# Shaping an antibody against a DUF982 protein

The target is a DUF982 domain-containing protein from Hyphomicrobiales, possibly a single domain of it. The site is mostly helical and mixes hydrophobic side chains with charged ones.

Target sequence: MSKRYHERWKRPVTVQLPSHGMQIVGSTHDAAECLMELWLPKDTSRAYDEALRVCLAVYDGEEPPEAARSAFVAAAAAAAIPYDQ

Starting antibody Fv: VH: EVQLQESGPSLVKPSQTLSLTCSVTGDSITNNFWSWIRKFPGNKLEYMGYIHSEDNIYYHPSLKSRISITRDTSKNQYYLQLNSVTTEDTATYYCASMGGTVWGAGTTVTVSS VL: DIVLTQSPATLSVTPGDSVSLSCRASQSVSTKLHWYQQKSHESPRLLIKYASTLESGIPSRFSGSGSGTDFTLSINSVETEDFGMYFCQQSDLPTITFGGGTKLEIK

The two are predicted to dock like this:
């Protein structure tokens, strides 16, 4: 496991989830939790799948943390989830 | 109602590949994260890994060199392959949802010469 | 890897006794600790999720507590149907691991 999985992003992302309200997402770990445990049921979009992939890649030490931030924002945008970055 | 059923051989020889199928009914396999878990003689559980999609697969580090989890969405099935088995891989194998709310009945696999 | 250590390995009790089972994590898992029961010849059954939330359909004599590294499953007034194995499982994703289990057996 890469220690960078918990590394804080320069700027957090705030998202408004339909069933779980506002979430402040500041690390790859936070993003993975949001995507895997709090996200919209049955989201099968490419952006969602890519965000999950990138979070796991950061965990494995294969991608930098900011890549997960970018992928997470793209997943929120694709799902029409309000977000503030 | 979601139901899971394991199928595959009950006996595998050492050095061979163990292959199991989990058939899912009552929901599409694209809608969840799906697990393989095994229980050894002596009542120890091991979480083997999960799959959500072809790009989102997690394997337990101790198995990573010889495990493969795949799926076939057209058949609503997902699969376990475990290479180079030894007698230490003798266990009851379960498929389950990642949240642990739905489990198959399990299938016992013996690895023996 | 996050290692979960369960104690005791075996707990022998008489029906009606109240018991507590311990699970200790090698690093903090916050509240992402779950408890399963497995009886002979059955699949595991989820009892408690997220340290303290009782799963639907599970009797109220089961309860869970703890956060971080120290967790407890309590059974208030053990019934004969409760004998079997109990496992803790952490889900600080992507990692998922089980504890070694506690056998609850009749004295």
């Amino acid at each position: 496991m890469s220690k960078r999985y918990h590394e804080r992003w320069k700027r957090p992302v705030t998202v408004q989830l339909p069933s779980h309200g506002m979430q402040i997402v500041g690390s790859t770990h936070d993003a993975a939790e949001c995507l895997m445990e709090l996200w919209l049921p049955k989201d099968t979009s490419r952006a969602y799948d890519e965000a999950l992939r990138v979070c796991l890649a950061v965990y494995d030490g294969e991608e930098p943390p900011e890549a997960a931030r970018s992928a997470f924002v793209a997943a929120a945008a694709a799902a029409a989830i309000p977000y503030d970055q | 109602e979601v139901q899971l059923q394991e199928s595959g051989p009950s006996l595998v020889k050492p050095s061979q590949t163990l292959s199991l199928t989990c058939s899912v009914t009552g929901d599409s396999i694209t809608n969840n994260f799906w697990s393989w878990i095994r229980k050894f003689p002596g009542n120890k559980l091991e979480y083997m890994g999960y799959i959500h999609s072809e790009d989102n697969i997690y394997y337990h580090p101790s198995l990573k060199s010889r495990i493969s989890i795949t799926r076939d969405t057209s058949k609503n099935q997902y699969y376990l392959q475990l290479n180079s088995v030894t007698t230490e891989d003798t266990a009851t194998y379960y498929c389950a949802s990642m949240g642990g709310t739905v489990w198959g009945a399990g299938t016992t696999v013996t690895v023996s010469s | 890897d996050i290692v979960l250590t369960q104690s005791p390995a075996t707990l022998s009790v008489t029906p009606g006794d109240s018991v507590s089972l311990s699970c200790r994590a090698s690093q903090s898992v916050s509240t992402k600790l779950h408890w399963y029961q497995q009886k002979s010849h059955e699949s595991p059954r989820l009892l408690i999720k997220y340290a303290s939330t009782l799963e639907s359909g599970i009797p109220s004599r089961f309860s869970g507590s703890g956060s971080g590294t120290d967790f407890t499953l309590s059974i208030n007034s053990v019934e004969t149907e409760d004998f079997g194995m109990y496992f803790c499982q952490q889900s600080d994703l992507p990692t998922i691991t089980f504890g070694g289990g506690t056998k609850l057996e009749i004295k």

Residues are numbered sequentially along each chain, not by an antibody scheme, and the antibody's are marked heavy or light. All structures and binding changes here are computed, and none is measured in the lab. Each variant is compared with its parent, the best design so far.

## Heavy CDR-H2 and the hydrophobic patch

What happens with heavy N56->Y?

Prediction: it strengthens binding. The asparagine hydrogen-bonds to target D49 and the backbone of target D49 and R53, and rests on target L52. The tyrosine gives up those bonds to lie across target M36, L52 and L56. Heavy S53 also loses its hydrogen bond to target D49, while heavy D55 escapes that residue's like charge. Covering the hydrophobic patch seems worth more than the lost bonds. This variant becomes the parent.

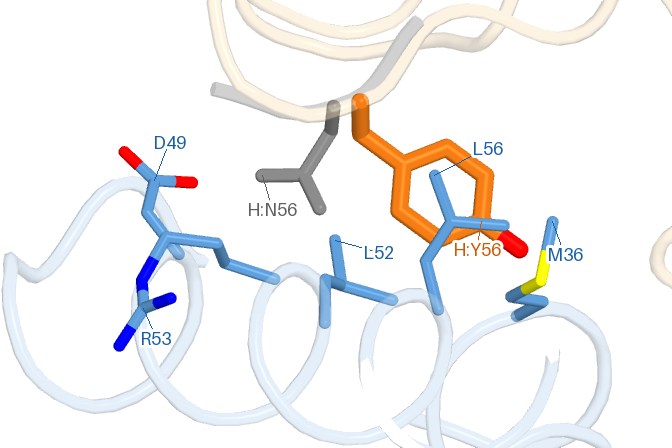
Heavy N56->Y, with the old side chain gray, the new one orange, and target M36, D49, L52, R53 and L56 blue. These views use one predicted model apiece and draw its polar contacts as dashes; a bond that most other predictions lack is treated as absent in the text.

## Heavy loops and light CDR-L3

How does heavy N31->H fare together with light L93->G?

Prediction: the variant binds far worse. Heavy H31 touches target K42, as the asparagine does. Light L93 nestles against target M36 and E37 and makes a backbone hydrogen bond to target Y5, whereas glycine only grazes target Y5 and H29. That loss is the likelier cause, though the pair leaves it unproven.

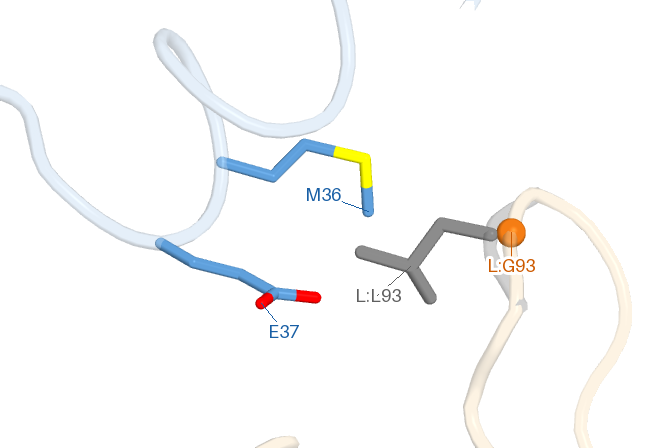
Light L93->G beside target M36 and E37.

What if light L93->G comes with heavy Y56->E instead?

Prediction: the pair is very harmful. The variant cannot be placed reliably on the target, so its contacts are unknown. Both substitutions remove side chains that cover target M36 in the parent, which may explain the result.

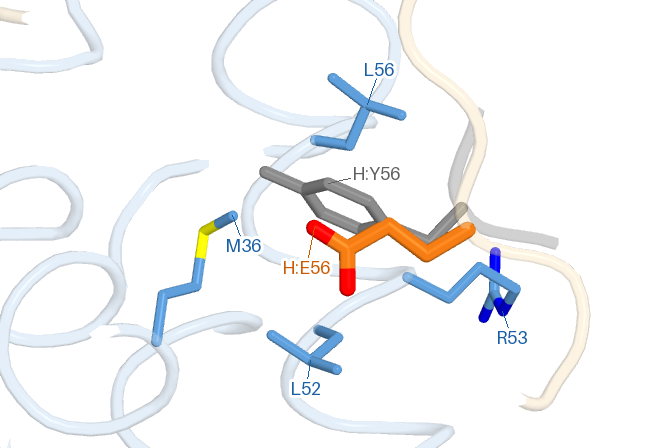
Heavy Y56->E laid onto the parent's pose, with target M36, L52, R53 and L56.

What should we expect from heavy D55->W with light D92->Q?

Prediction: affinity falls. The tryptophan keeps the aspartate's contact with target R53 and adds target D49. The glutamine, however, loses a hydrogen bond to target H29 and merely brushes target H29 and E33. The added packing may not repay the lost bond, but either substitution could be responsible.

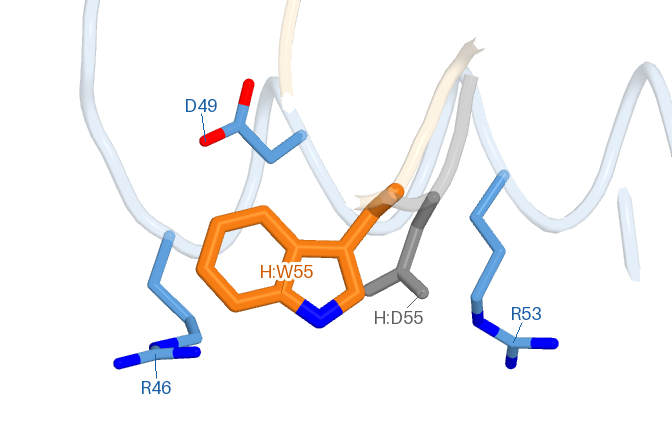
Heavy D55->W near target R46, D49 and R53.

What does heavy Y56->E do on its own?

Prediction: it greatly weakens binding. Glutamate touches target D49 and L52 but lacks the ring's contacts with target M36 and L56. Light K32 also loses its salt bridge to target E37. Uncovering the patch while putting a negative charge beside target D49 probably accounts for the cost.

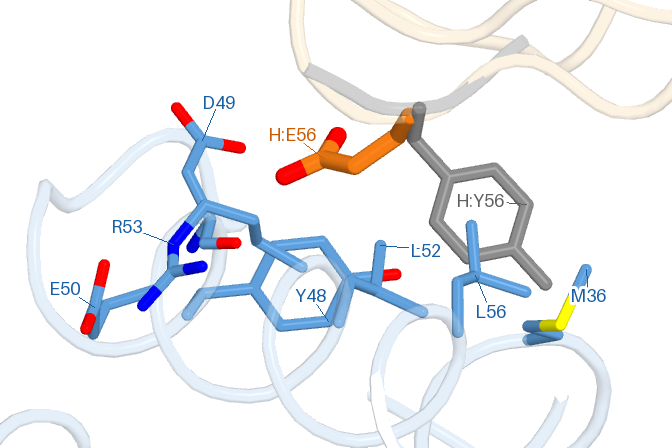
Heavy Y56->E among target M36, Y48, D49, L52, R53 and L56.

And light L93->Y alone?

Prediction: it is harmless, with no real gain. Like leucine, tyrosine lies against target M36 and E37 and keeps the backbone hydrogen bond to target Y5, so there appears to be room for a ring. The salt bridge from light K32 to target E37 disappears without evident net cost. The parent keeps its leucine.

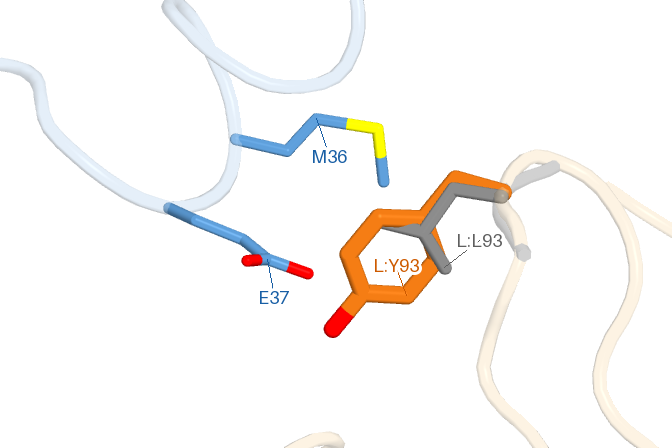
Light L93->Y beside target M36 and E37.

## The first CDRs and the charged rim

Where does heavy N31->E with light K32->R lead?

Prediction: affinity falls steeply. Heavy E31 adds a salt bridge to the existing contact with target K42, and heavy D27 gains one there too. Light K32 bridges target E33 and E37, but arginine reaches only target E33. These contacts do not explain so large a drop.

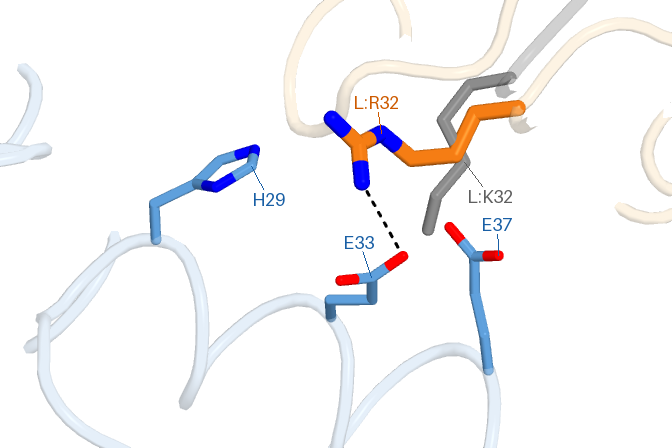
Light K32->R with target H29, E33 and E37.

How about light K32->Y with light D92->T?

Prediction: this is a much poorer binder. No dependable arrangement of the complex emerges. In the parent, the lysine pairs with target E33 and E37, and the aspartate hydrogen-bonds to target H29. Losing a positive charge opposite the glutamates is a plausible cause, but it is not tested separately.

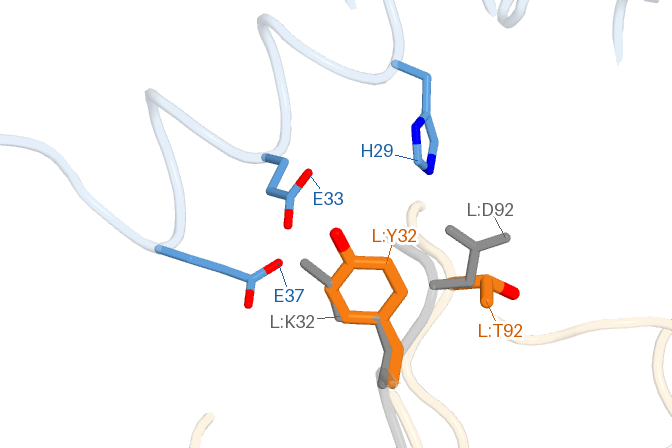
Light K32->Y and D92->T laid onto the parent's pose, with target H29, E33 and E37.

What follows from heavy T30->Y with heavy Y56->W?

Prediction: binding weakens sharply. The variant's placement is too uncertain to give new contacts. In the parent, heavy T30 hardly reaches target T44, while heavy Y56 covers the hydrophobic patch. Tryptophan may be too bulky there, although heavy Y30 could share the blame.

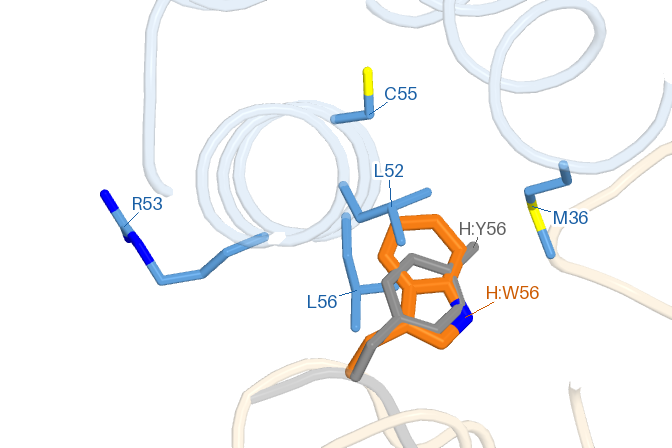
Heavy Y56->W with target M36, L52, R53, C55 and L56.

What about heavy Y56->Q with light K32->R?

Prediction: the variant binds much worse. Again the modelled complex is unreliable. Glutamine removes the ring from target M36, L52 and L56, and arginine alters the partner of target E33 and E37. Either could matter. The parent still carries only heavy N56->Y.

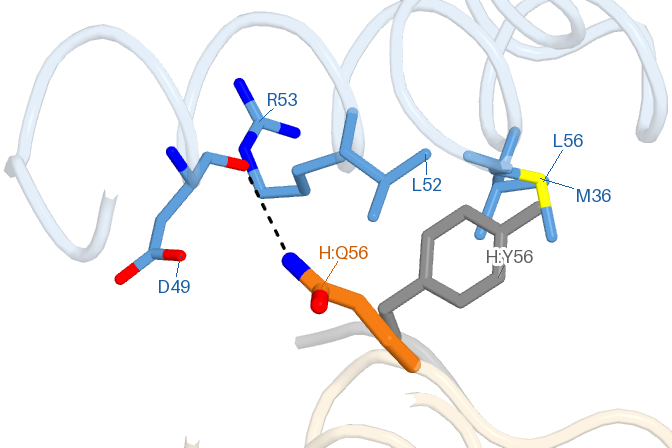
Heavy Y56->Q with target M36, D49, L52, R53 and L56.

## Light CDR-L2 and CDR-L3

How does the antibody respond to light Y50->D with light L93->V?

Prediction: affinity rises. Light Y50 touches and hydrogen-bonds to target E37, whereas the aspartate has no stable contact. Light position 93 leaves target M36 and E37, loses its backbone bond to target Y5, and as valine meets target Y59.

The wider interface rearranges too. Light K49, in the framework, takes over the salt bridge to target E37 from light K32. Light D92 hydrogen-bonds to target H6, heavy Y58 reaches target Y59, and heavy Y50 leaves target M36. The gain may come from this overall shift, and neither substitution can claim it alone. Both enter the parent.

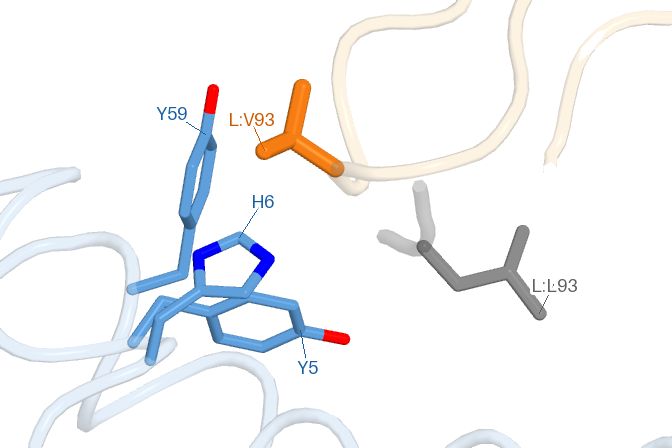
Light L93->V, with the old binder laid onto the new pose, beside target Y5, H6 and Y59.

What does light V93->S then do?

Prediction: it is harmful. Both side chains touch target Y59, so the partner is unchanged. The smaller, polar serine presumably offers that ring less hydrophobic surface. Valine stays.

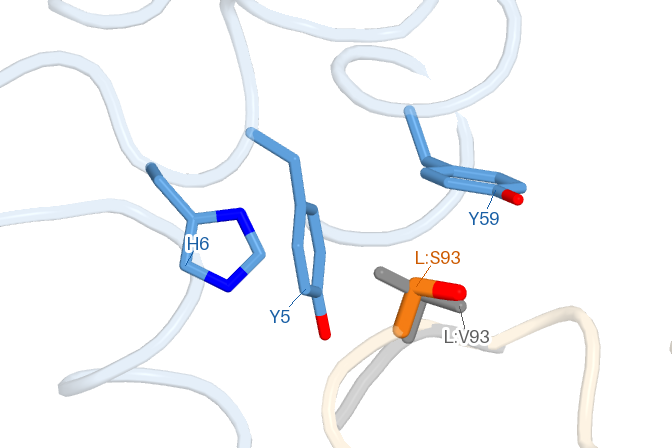
Light V93->S beside target Y5, H6 and Y59.

## Around target M36, K42 and Y59

What comes of heavy D55->T with heavy M98->F?

Prediction: this is a better binder. In the parent, heavy M98 in CDR-H3 only skims target M36, while phenylalanine packs against it. Heavy position 55 stays peripheral: aspartate grazes target R53, and threonine grazes target D49 and R53. Fuller packing and the removal of an acid near target D49 could each contribute. Light D50 now sits near the like charge of target E37, yet the variant becomes the parent.

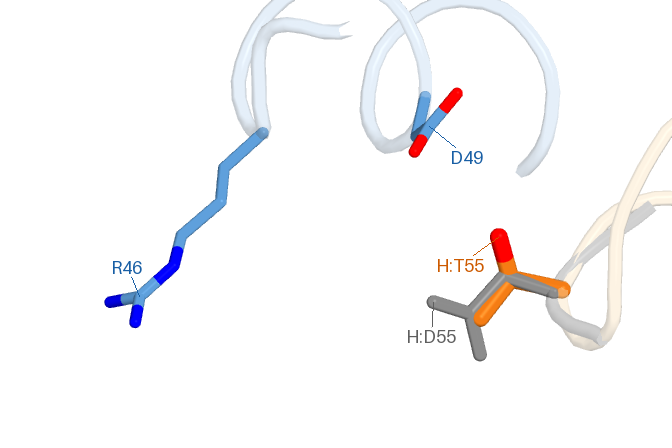
Heavy D55->T near target R46 and D49.

What is the effect of heavy N31->D?

Prediction: affinity is essentially unchanged. A simple contact with target K42 becomes a salt bridge. Exposed ion pairs often gain little because water competes for both charges, which may apply here. The parent keeps its asparagine.

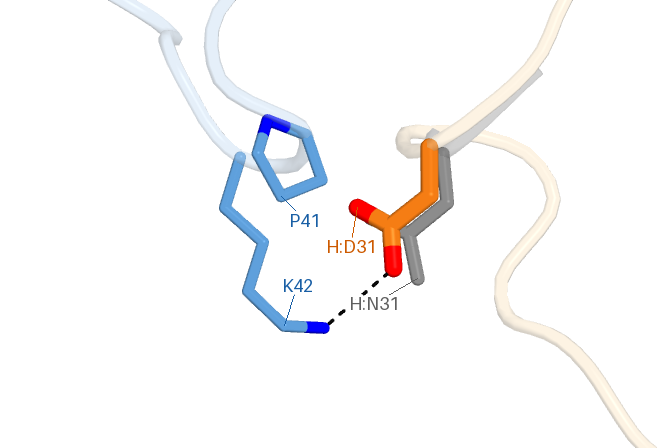
Heavy N31->D beside target P41 and K42.

How does heavy I57->V fare with light P94->T?

Prediction: the pair greatly weakens binding. Heavy position 57 scarcely meets target L56 either way. Light P94 fits against target Y5, L56 and Y59, while threonine retains only target Y59. Elsewhere, heavy Y50 regains target M36, heavy H52 meets target Y48 and L52, and light D50 is no longer close to target E37. Losing proline's fit and rigidity probably outweighs these changes, though that substitution is not isolated.

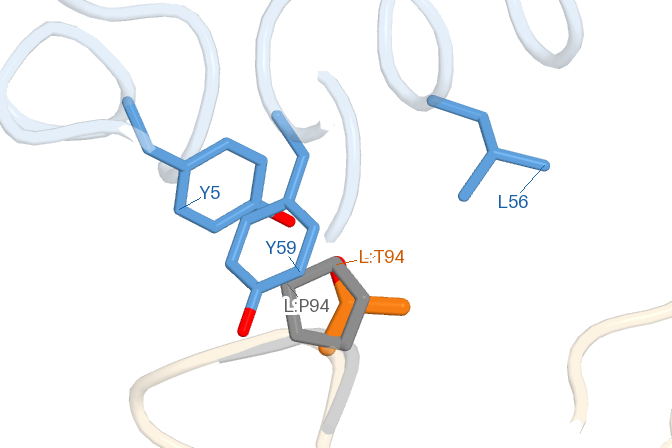
Light P94->T with target Y5, L56 and Y59.

## The whole interface

The best design carries heavy D55->T, N56->Y and M98->F with light Y50->D and L93->V. It is predicted to bind far better than the starting antibody.

Final sequence: VH: EVQLQESGPSLVKPSQTLSLTCSVTGDSITNNFWSWIRKFPGNKLEYMGYIHSETYIYYHPSLKSRISITRDTSKNQYYLQLNSVTTEDTATYYCASFGGTVWGAGTTVTVSS VL: DIVLTQSPATLSVTPGDSVSLSCRASQSVSTKLHWYQQKSHESPRLLIKDASTLESGIPSRFSGSGSGTDFTLSINSVETEDFGMYFCQQSDVPTITFGGGTKLEIK

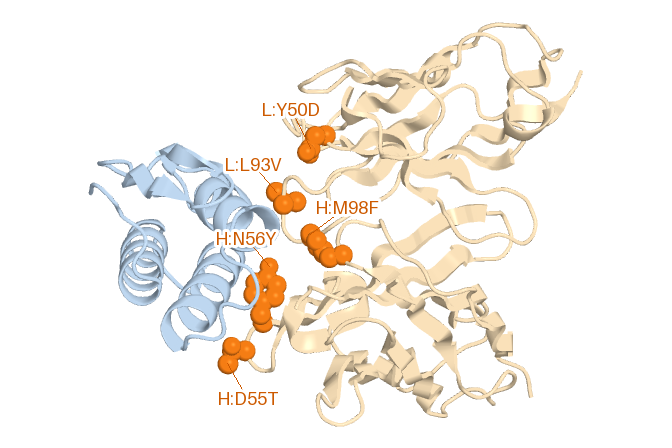
The final complex, with the target pale blue, the binder pale orange, and side chains that differ from the start as orange spheres.

What does this target want? The predictions favor aromatic cover over target M36, L52 and L56, most clearly from heavy Y56, alongside heavy F33 and F98. Around target Y59, they favor the nonpolar surfaces of light V93, light P94 and heavy Y58. At the polar rim, the favored design sets light K32 and K49 against target E33 and E37, while light D92 and T95 hydrogen-bond to target H6 and Y59, respectively.

The predictions argue against glutamate at heavy 56 and serine at light 93, and show no benefit from a salt bridge to target K42. Less certainly, since the evidence comes from paired substitutions, they discourage glutamine or tryptophan at heavy 56, glycine at light 93, and replacing light K32, D92 or P94.